# A nanobody on the helical face of an NTF2 fold immunity protein

## The covered surface

The binder, a nanobody, covers a helical face and an adjoining loop stretch of a bacterial NTF2 fold immunity protein domain-containing protein. The structures are computed, and the binding effects are predictions from scoring those modelled interfaces, not measurements.

Target sequence: MSVENAKLVLENFINQMKDWEKKWGNILEKNPDLIFNEEGMESRLNELVMIQNEYLSDKALSLKQDRRITLTFGIPPEYEQVISKENIINERKIEFYTKNNEGKESRFYTLIYENNNWKIDIMKIDSLDWKSSRQVF

Starting nanobody sequence: QVKLEESGGGLVQAGGSLRLSCAASGRTFLIFAMGWFRQTPGKERELVAAIRIRKGITHYADSVKGRFTISRDNAKSTVYLQMNSLKPEDTAVYYCAAVLNDEPKVYWGPGTQVTVSS

Folding the sequences together gives this model.
Amino acid sequence: MSVENAKLVLENFINQMKDWEKKWGNILEKNPDLIFNEEGMESRLNELVMIQNEYLSDKALSLKQDRRITLTFGIPPEYEQVISKENIINERKIEFYTKNNEGKESRFYTLIYENNNWKIDIMKIDSLDWKSSRQVF
Amino acid sequence: QVKLEESGGGLVQAGGSLRLSCAASGRTFLIFAMGWFRQTPGKERELVAAIRIRKGITHYADSVKGRFTISRDNAKSTVYLQMNSLKPEDTAVYYCAAVLNDEPKVYWGPGTQVTVSS
Repeated sequence: MSVENAKLVLENFINQMKDWEKKWGNILEKNPDLIFNEEGMESRLNELVMIQNEYLSDKALSLKQDRRITLTFGIPPEYEQVISKENIINERKIEFYTKNNEGKESRFYTLIYENNNWKIDIMKIDSLDWKSSRQVF
Repeated sequence: QVKLEESGGGLVQAGGSLRLSCAASGRTFLIFAMGWFRQTPGKERELVAAIRIRKGITHYADSVKGRFTISRDNAKSTVYLQMNSLKPEDTAVYYCAAVLNDEPKVYWGPGTQVTVSS
């Protein structure tokens, strides 16, 4: 239940999401016809769900499919970010802020200790302040 | 989750121009790509042009490159197909298509006829 373990979980999630974005961004750039191919695009969504199932809390996983709407397939990926600060709430809950490539804090994560693992419970995107941030999950 | 409505089709002389519009309604925030397909009787529909909504990246079929331009107005949830230098071979029913971020399903409009006379 250490901060280092929670930080590693968040870093692994961010890296897997970044890699997923890069993979599919490149595929669609090289093969634009796949955009309208339902079978081809199903793999994209299955891979996303596999990452989410590994890292998200039970509460986050219970939310609607809207949770996918913030993901783009761009280069550079939206998940190309680094943890900039942490705030320990208690032994089972930690908050993290991440910076983008331009050094701007752009996302906020809440991790909770659940079922003997750190899980990501909330992600918010903030362009103004954290109380008015749009929650993704 | 979304509904698509095309407009702007019609009859035009060869060498002329038309502009098609496709307005999306419903959960349009989920749309990551839109495009135009066309179909003539007895043939499979073919992709004419596509656009990635958030990044504006475009793609065109070889047969229309240099003549057709796809564009977007994200505030209106609308995509346009500007068709210039039209040829009789461009005669078809044109369909708008959209793909959402959270499912692989392709959404289709009802189609609009474009007829190019000699």

Residues are numbered sequentially along each chain shown. At the centre of the target's face lies F36, a helical aromatic residue. Around it are the nonpolar I35, M41 and L45 and the acidic E38 and E42, with D66 at one side. The loop stretch from I69 to I75 is mostly nonpolar and offers backbone groups for hydrogen bonding.

In the starting nanobody, F37, L47, A50, A97, V99 and V106 surround the target's F36. F32 of CDR1 reaches I35, M41 and F73, while R52 of CDR2 hydrogen-bonds to the backbone of F73. In CDR3, P104 lies against M41 and L45, and the backbone of V106 hydrogen-bonds to E38. This is the first working design.

## The F36 pocket and the CDR2 edge

The first mutant combines M34Q and G35E in CDR1 with K55L in CDR2, and is predicted to bind far more weakly than the working design. M34 and G35 graze the target's F36, while K55 lies against G74. In the mutant, E35 presses on F36, Q34 has no steady contact and L55 moves to I75. The binder's F37 and A97 both lose F36. A charged side chain probably suits this aromatic spot poorly, but the three mutations cannot be separated. The working design is unchanged.

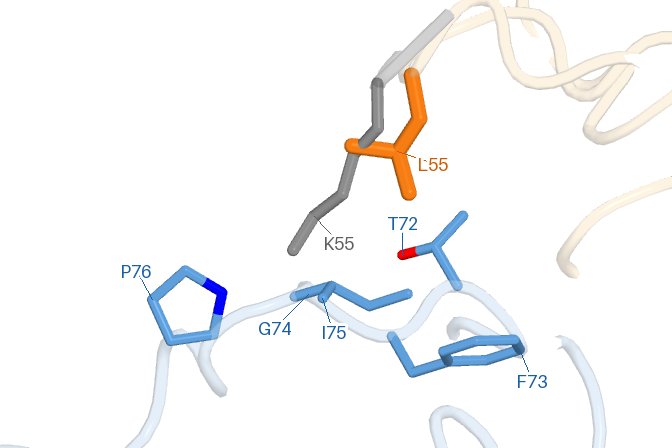
Close-up of K55L near target residues T72, F73, G74, I75 and P76, with the old side chain in gray, the new one in orange and the target's residues in blue. In every panel, a dashed line is a polar contact in that particular model; some don't hold up in repeat predictions, and the text doesn't count them.

The mutant R54Q, also in CDR2, is predicted to be tolerated, with affinity about equal to that of the working design. R54 only grazes the target's I69 and T72; Q54 rests more firmly on T72. The arginine's charge has no acidic partner here, which may be why losing it costs little. R54 stays in the working design.

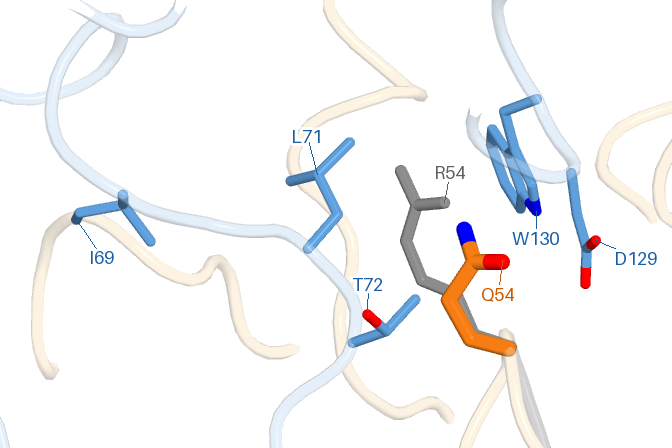
Close-up of R54Q with target residues I69, L71, T72, D129 and W130.

## From the D66 side to the E38–E42 helix

The next mutant joins R27K in CDR1 to N101G and V106R in CDR3, and its predicted affinity is essentially that of the working design. K27 keeps the salt bridge to the target's D66, as expected of another basic residue. G101 keeps its backbone hydrogen bond to R44 but loses the contact with I69. R106 retains V106's contacts and adds a salt bridge to E38. Gains and losses may offset one another, though the individual effects remain unknown. None of the three is carried forward.

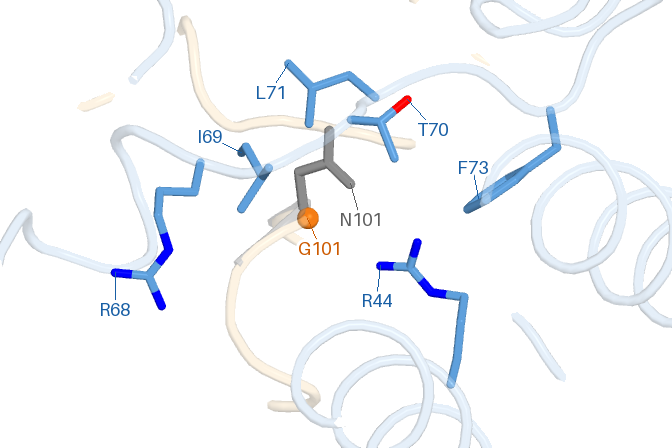
Close-up of N101G with target residues R44, R68, I69, T70, L71 and F73.

L30M in CDR1, combined with L100F and P104R in CDR3, is likewise predicted to be neutral against the working design. M30 settles on the target's I69 and T70, where L30 had only light contact, while F100 finds no steady partner. R104 exchanges P104's broad contact with E38, M41, E42 and L45 for a salt bridge to E42. The backbone hydrogen bonds of N101 to R44 and V106 to E38 disappear. The new charge pairing may compensate for lost contacts, but the combination hides each contribution. The working design stays as it was.

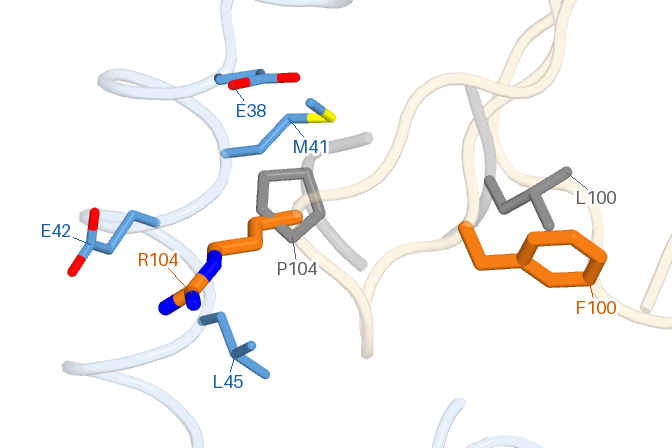
Close-up of P104R and L100F with target residues E38, M41, E42 and L45.

The mutant with H59Y in CDR2 and A98P and V106G in CDR3 is predicted to be severely damaging. In the working design, H59 touches the target's P32, A98 grazes F36, and V106 contacts F36 and E38. The model does not place the mutated residues reliably, so their new contacts cannot be described. Proline and glycine both alter backbone flexibility, a possible source of trouble in CDR3, but no single mutation can be blamed. All three are set aside.

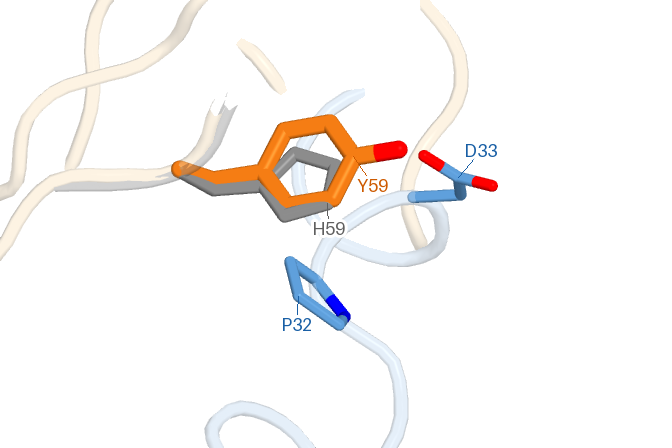
Close-up of H59Y near target residues P32 and D33, with the variant laid onto the earlier design's pose.

L30Y in CDR1, K55L in CDR2 and N101K in CDR3 together are predicted to improve binding over the working design. Y30 lies against the target's D66, which L30 only grazed. L55 touches T72, F73 and G74 lightly, and K101 keeps N101's contact with I69 while losing its backbone hydrogen bond to R44. V99 also gains M41. The larger, polar Y30 may use the D66 side better, but credit cannot be divided among the three. All are carried forward, so the working design now has Y30, L55 and K101.

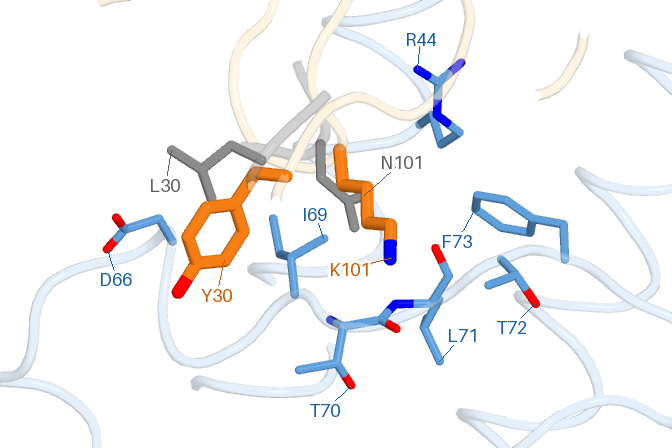
Close-up of N101K and L30Y with target residues R44, D66, I69, T70, L71, T72 and F73.

## The nonpolar loop and the F36 pocket again

R52W, a single mutation in CDR2, is predicted to impair binding relative to the new working design. R52 hydrogen-bonds to the backbone of the target's T72 and F73. W52 instead covers L28, I35 and I75, and the binder's V99 loses M41. The added nonpolar contact apparently does not repay the lost hydrogen bonding. R52 is retained.

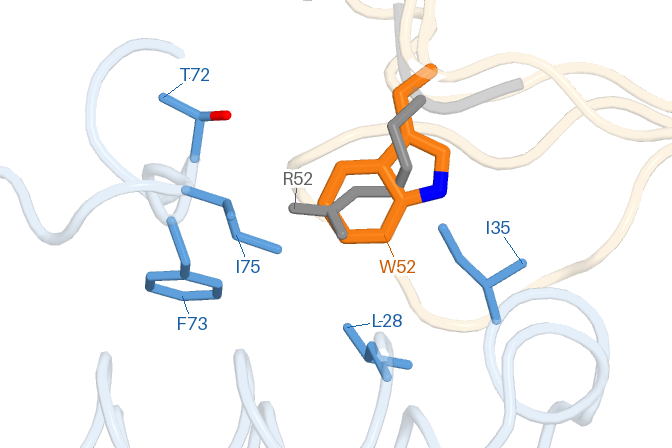
Close-up of R52W with target residues L28, I35, T72, F73 and I75.

The mutant F29P, L55D and K101D, spanning all three CDRs, has lower predicted affinity than the working design. Position 29 has no steady target contact before or after. L55 loses its light touch on T72, F73 and G74 when it becomes aspartate, and D101 gives up K101's contact with I69 for faint ones with R68, L71 and T72. Swapping nonpolar and basic side chains for acidic ones probably suits this region poorly, although the shares are unresolved. The working design does not change.

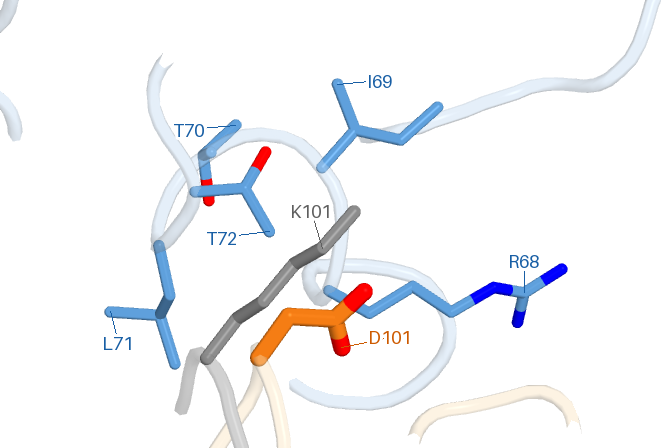
Close-up of K101D with target residues R68, I69, T70, L71 and T72.

G35S, at the CDR1 position beside the target's F36, is predicted to weaken binding. S35 presses on F36, which G35 merely grazes, but the binder's L47 loses both D33 and F36, and A97 also loses F36. New contacts from R52, H59 and V106 elsewhere do not rescue the prediction. Even serine's small side chain may crowd this spot. The glycine remains.

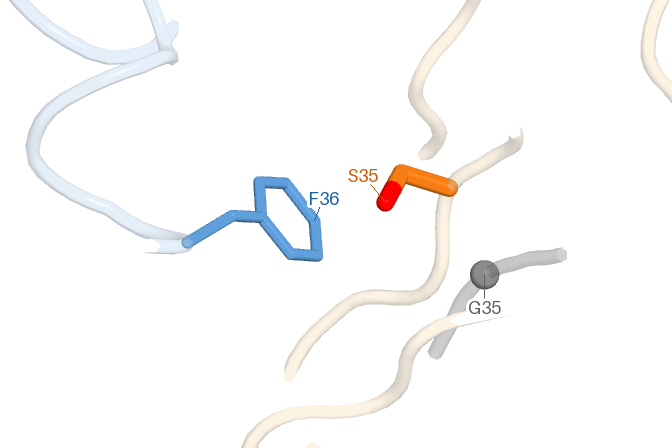
Close-up of G35S with target residue F36.

## The D66 side and the acidic helix

With R27H and Y30N in CDR1 and D102E in CDR3, the next mutant is predicted to bind more weakly than the working design. R27 touches the target's D66 lightly and Y30 rests against it; H27 and N30 have no steady contact. D102 sits near D66 with the same charge, and E102 comes into contact with both D66 and I69. Keeping an acid beside D66 while losing both CDR1 contacts is a plausible disadvantage, though the mutations are not separated. All three original residues stay.

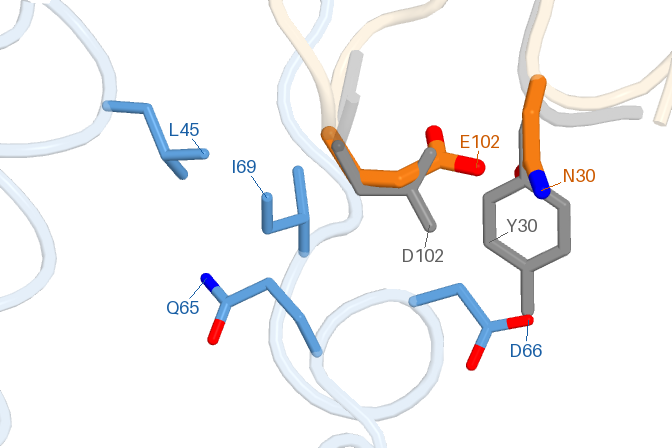
Close-up of D102E and Y30N with target residues L45, Q65, D66 and I69.

P104R, now alone in CDR3, is predicted to be damaging. P104 lies against the target's M41, E42 and L45. R104 keeps E42 and L45 and hydrogen-bonds to N46, but loses M41, while V106 loses its contacts with E38, including the backbone hydrogen bond. The new polar contact probably fails to offset these losses. P104 stays in the working design.

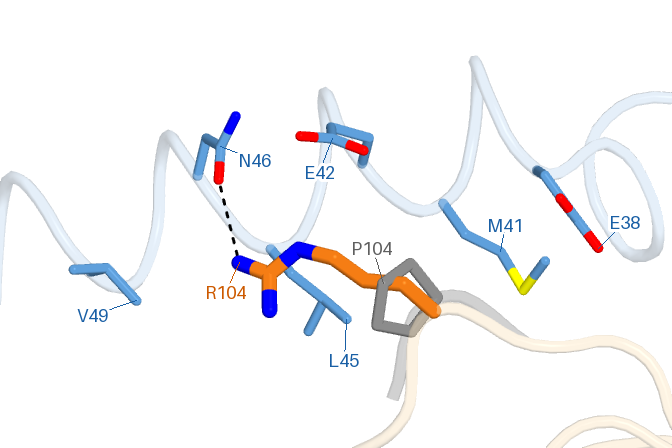
Close-up of P104R with target residues E38, M41, E42, L45, N46 and V49.

R27N, a single CDR1 mutation, also has lower predicted affinity than the working design. R27's light contact with the target's D66 vanishes, and the binder's V99 loses M41. Asparagine lacks the positive charge that suits an acidic neighbour, which may explain part of the effect. R27 is kept.

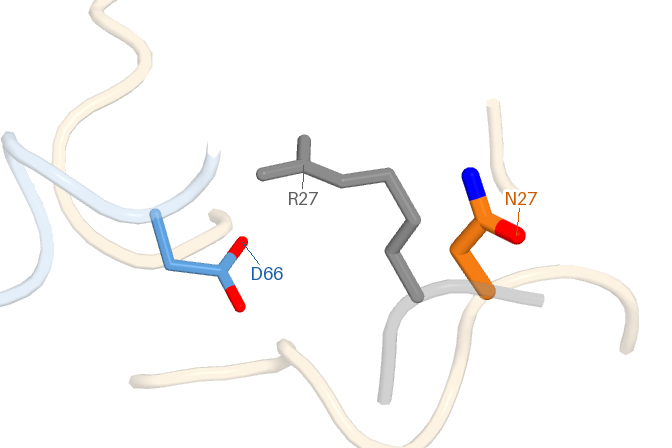
Close-up of R27N with target residue D66.

V106A, in CDR3, is predicted to be advantageous over the working design. V106 touches the target's F36 and E38 and hydrogen-bonds to E38 through its backbone. A106 keeps that hydrogen bond but loses the side-chain contacts. The contacts listed do not explain the gain; they show only that the larger side chain is dispensable. A106 joins Y30, L55 and K101 in the working design.

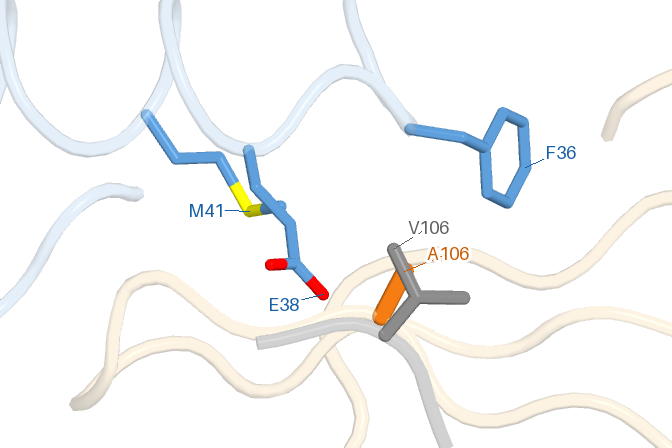
Close-up of V106A with target residues F36, E38 and M41.

## The two ends of CDR3

K105F, next to the new alanine, is predicted to weaken binding severely. K105 lightly touches the target's E38 and M41; F105 retains only M41. Elsewhere, L47 loses F36, R52 loses its contact with F73, and K101 loses a backbone-to-backbone hydrogen bond with L71. Removing a positive charge beside acidic E38 is a likely contributor. The lysine remains.

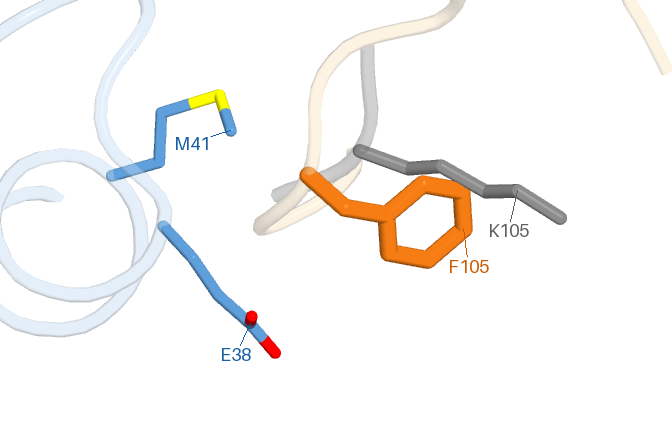
Close-up of K105F with target residues E38 and M41.

The mutant A98N, K101R and D102G, all in CDR3, is predicted to bind much more weakly than the working design. N98 grazes the target's F36 as A98 did. R101 still contacts T72 but loses K101's backbone hydrogen bond with L71, and G102 drops D102's faint touch on D66. L47 loses D33 and F36, and A106 loses its hydrogen bond to E38. Basic charge at position 101 is evidently not sufficient by itself, but the result cannot be assigned to one mutation. The working design is kept.

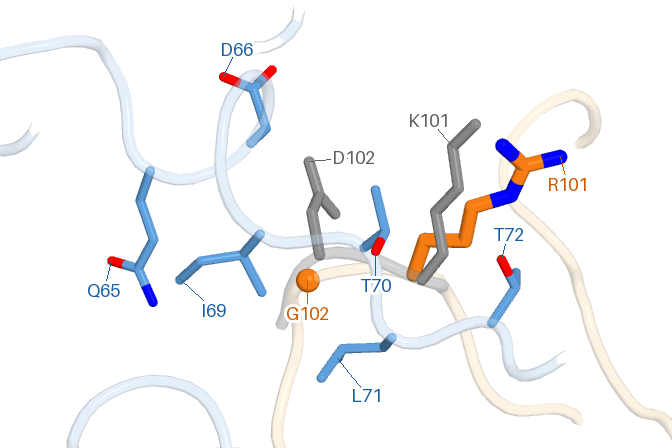
Close-up of K101R and D102G with target residues Q65, D66, I69, T70, L71 and T72.

R27Y and Y30V in CDR1, with K105Y in CDR3, are together predicted to be strongly damaging. In the current working design, neither R27 nor Y30 has a steady target contact, and their replacements have none either. Y105 keeps a light touch on the target's M41 but loses E38. F32 loses I35, and L47 loses D33 and F36. The loss of lysine's charge near E38 may contribute, but the combination leaves this uncertain. None of these mutations is adopted.

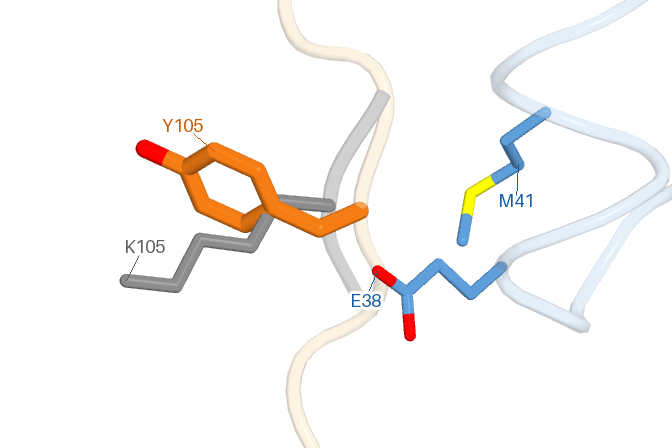
Close-up of K105Y with target residues E38 and M41.

The best design overall is therefore the working design carrying L30Y, K55L, N101K and V106A. It is predicted to bind more tightly than the starting nanobody, through an interface modelled with moderate confidence.

Final nanobody sequence: QVKLEESGGGLVQAGGSLRLSCAASGRTFYIFAMGWFRQTPGKERELVAAIRIRLGITHYADSVKGRFTISRDNAKSTVYLQMNSLKPEDTAVYYCAAVLKDEPKAYWGPGTQVTVSS

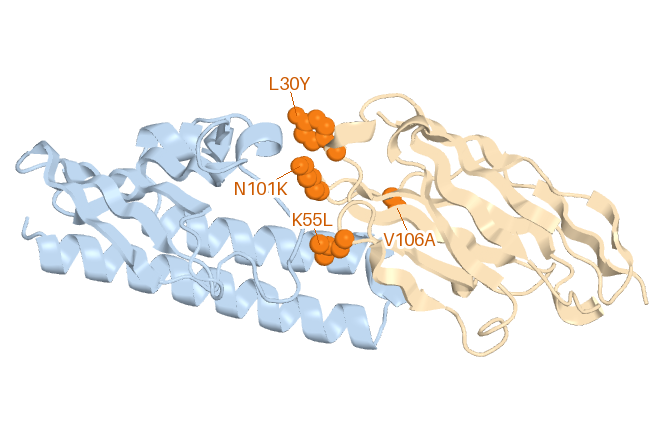
The whole final complex, with the target in pale blue, the binder in pale orange and the side chains that differ from the start as orange spheres.

## What this target wants from a binder

The predictions favor a compact nonpolar group around the target's F36: F37, L47, A50 and A97, with V99 reaching on to M41. Several weaker mutants lose the contact between L47 and F36. Position 35 is best left as glycine: serine alone is unfavorable, and glutamate appears in a much weaker combination.

At the loop stretch, R52 is favored for its hydrogen bonding to the backbone of F73, which tryptophan does not replace. Leucine at 55 appears in both a poor and a good combination, so its own value is unsettled. Lysine at 101 belongs to a favorable combination; aspartate and arginine there appear only in weaker ones.

Near D66, a basic residue at 27 is the safer choice, since asparagine alone is unfavorable and lysine is tolerated in a combination. Tyrosine at 30 is promising but never tested alone. Facing the E38–E42 helix, the predictions favor lysine at 105 and proline at 104, although arginine at 104 is tolerated in one combination. Alanine at 106 suffices, provided its backbone still reaches E38. The clearest things to avoid are bulk or charge beside F36, an aromatic residue at 105, and trading R52's hydrogen bonding for nonpolar surface.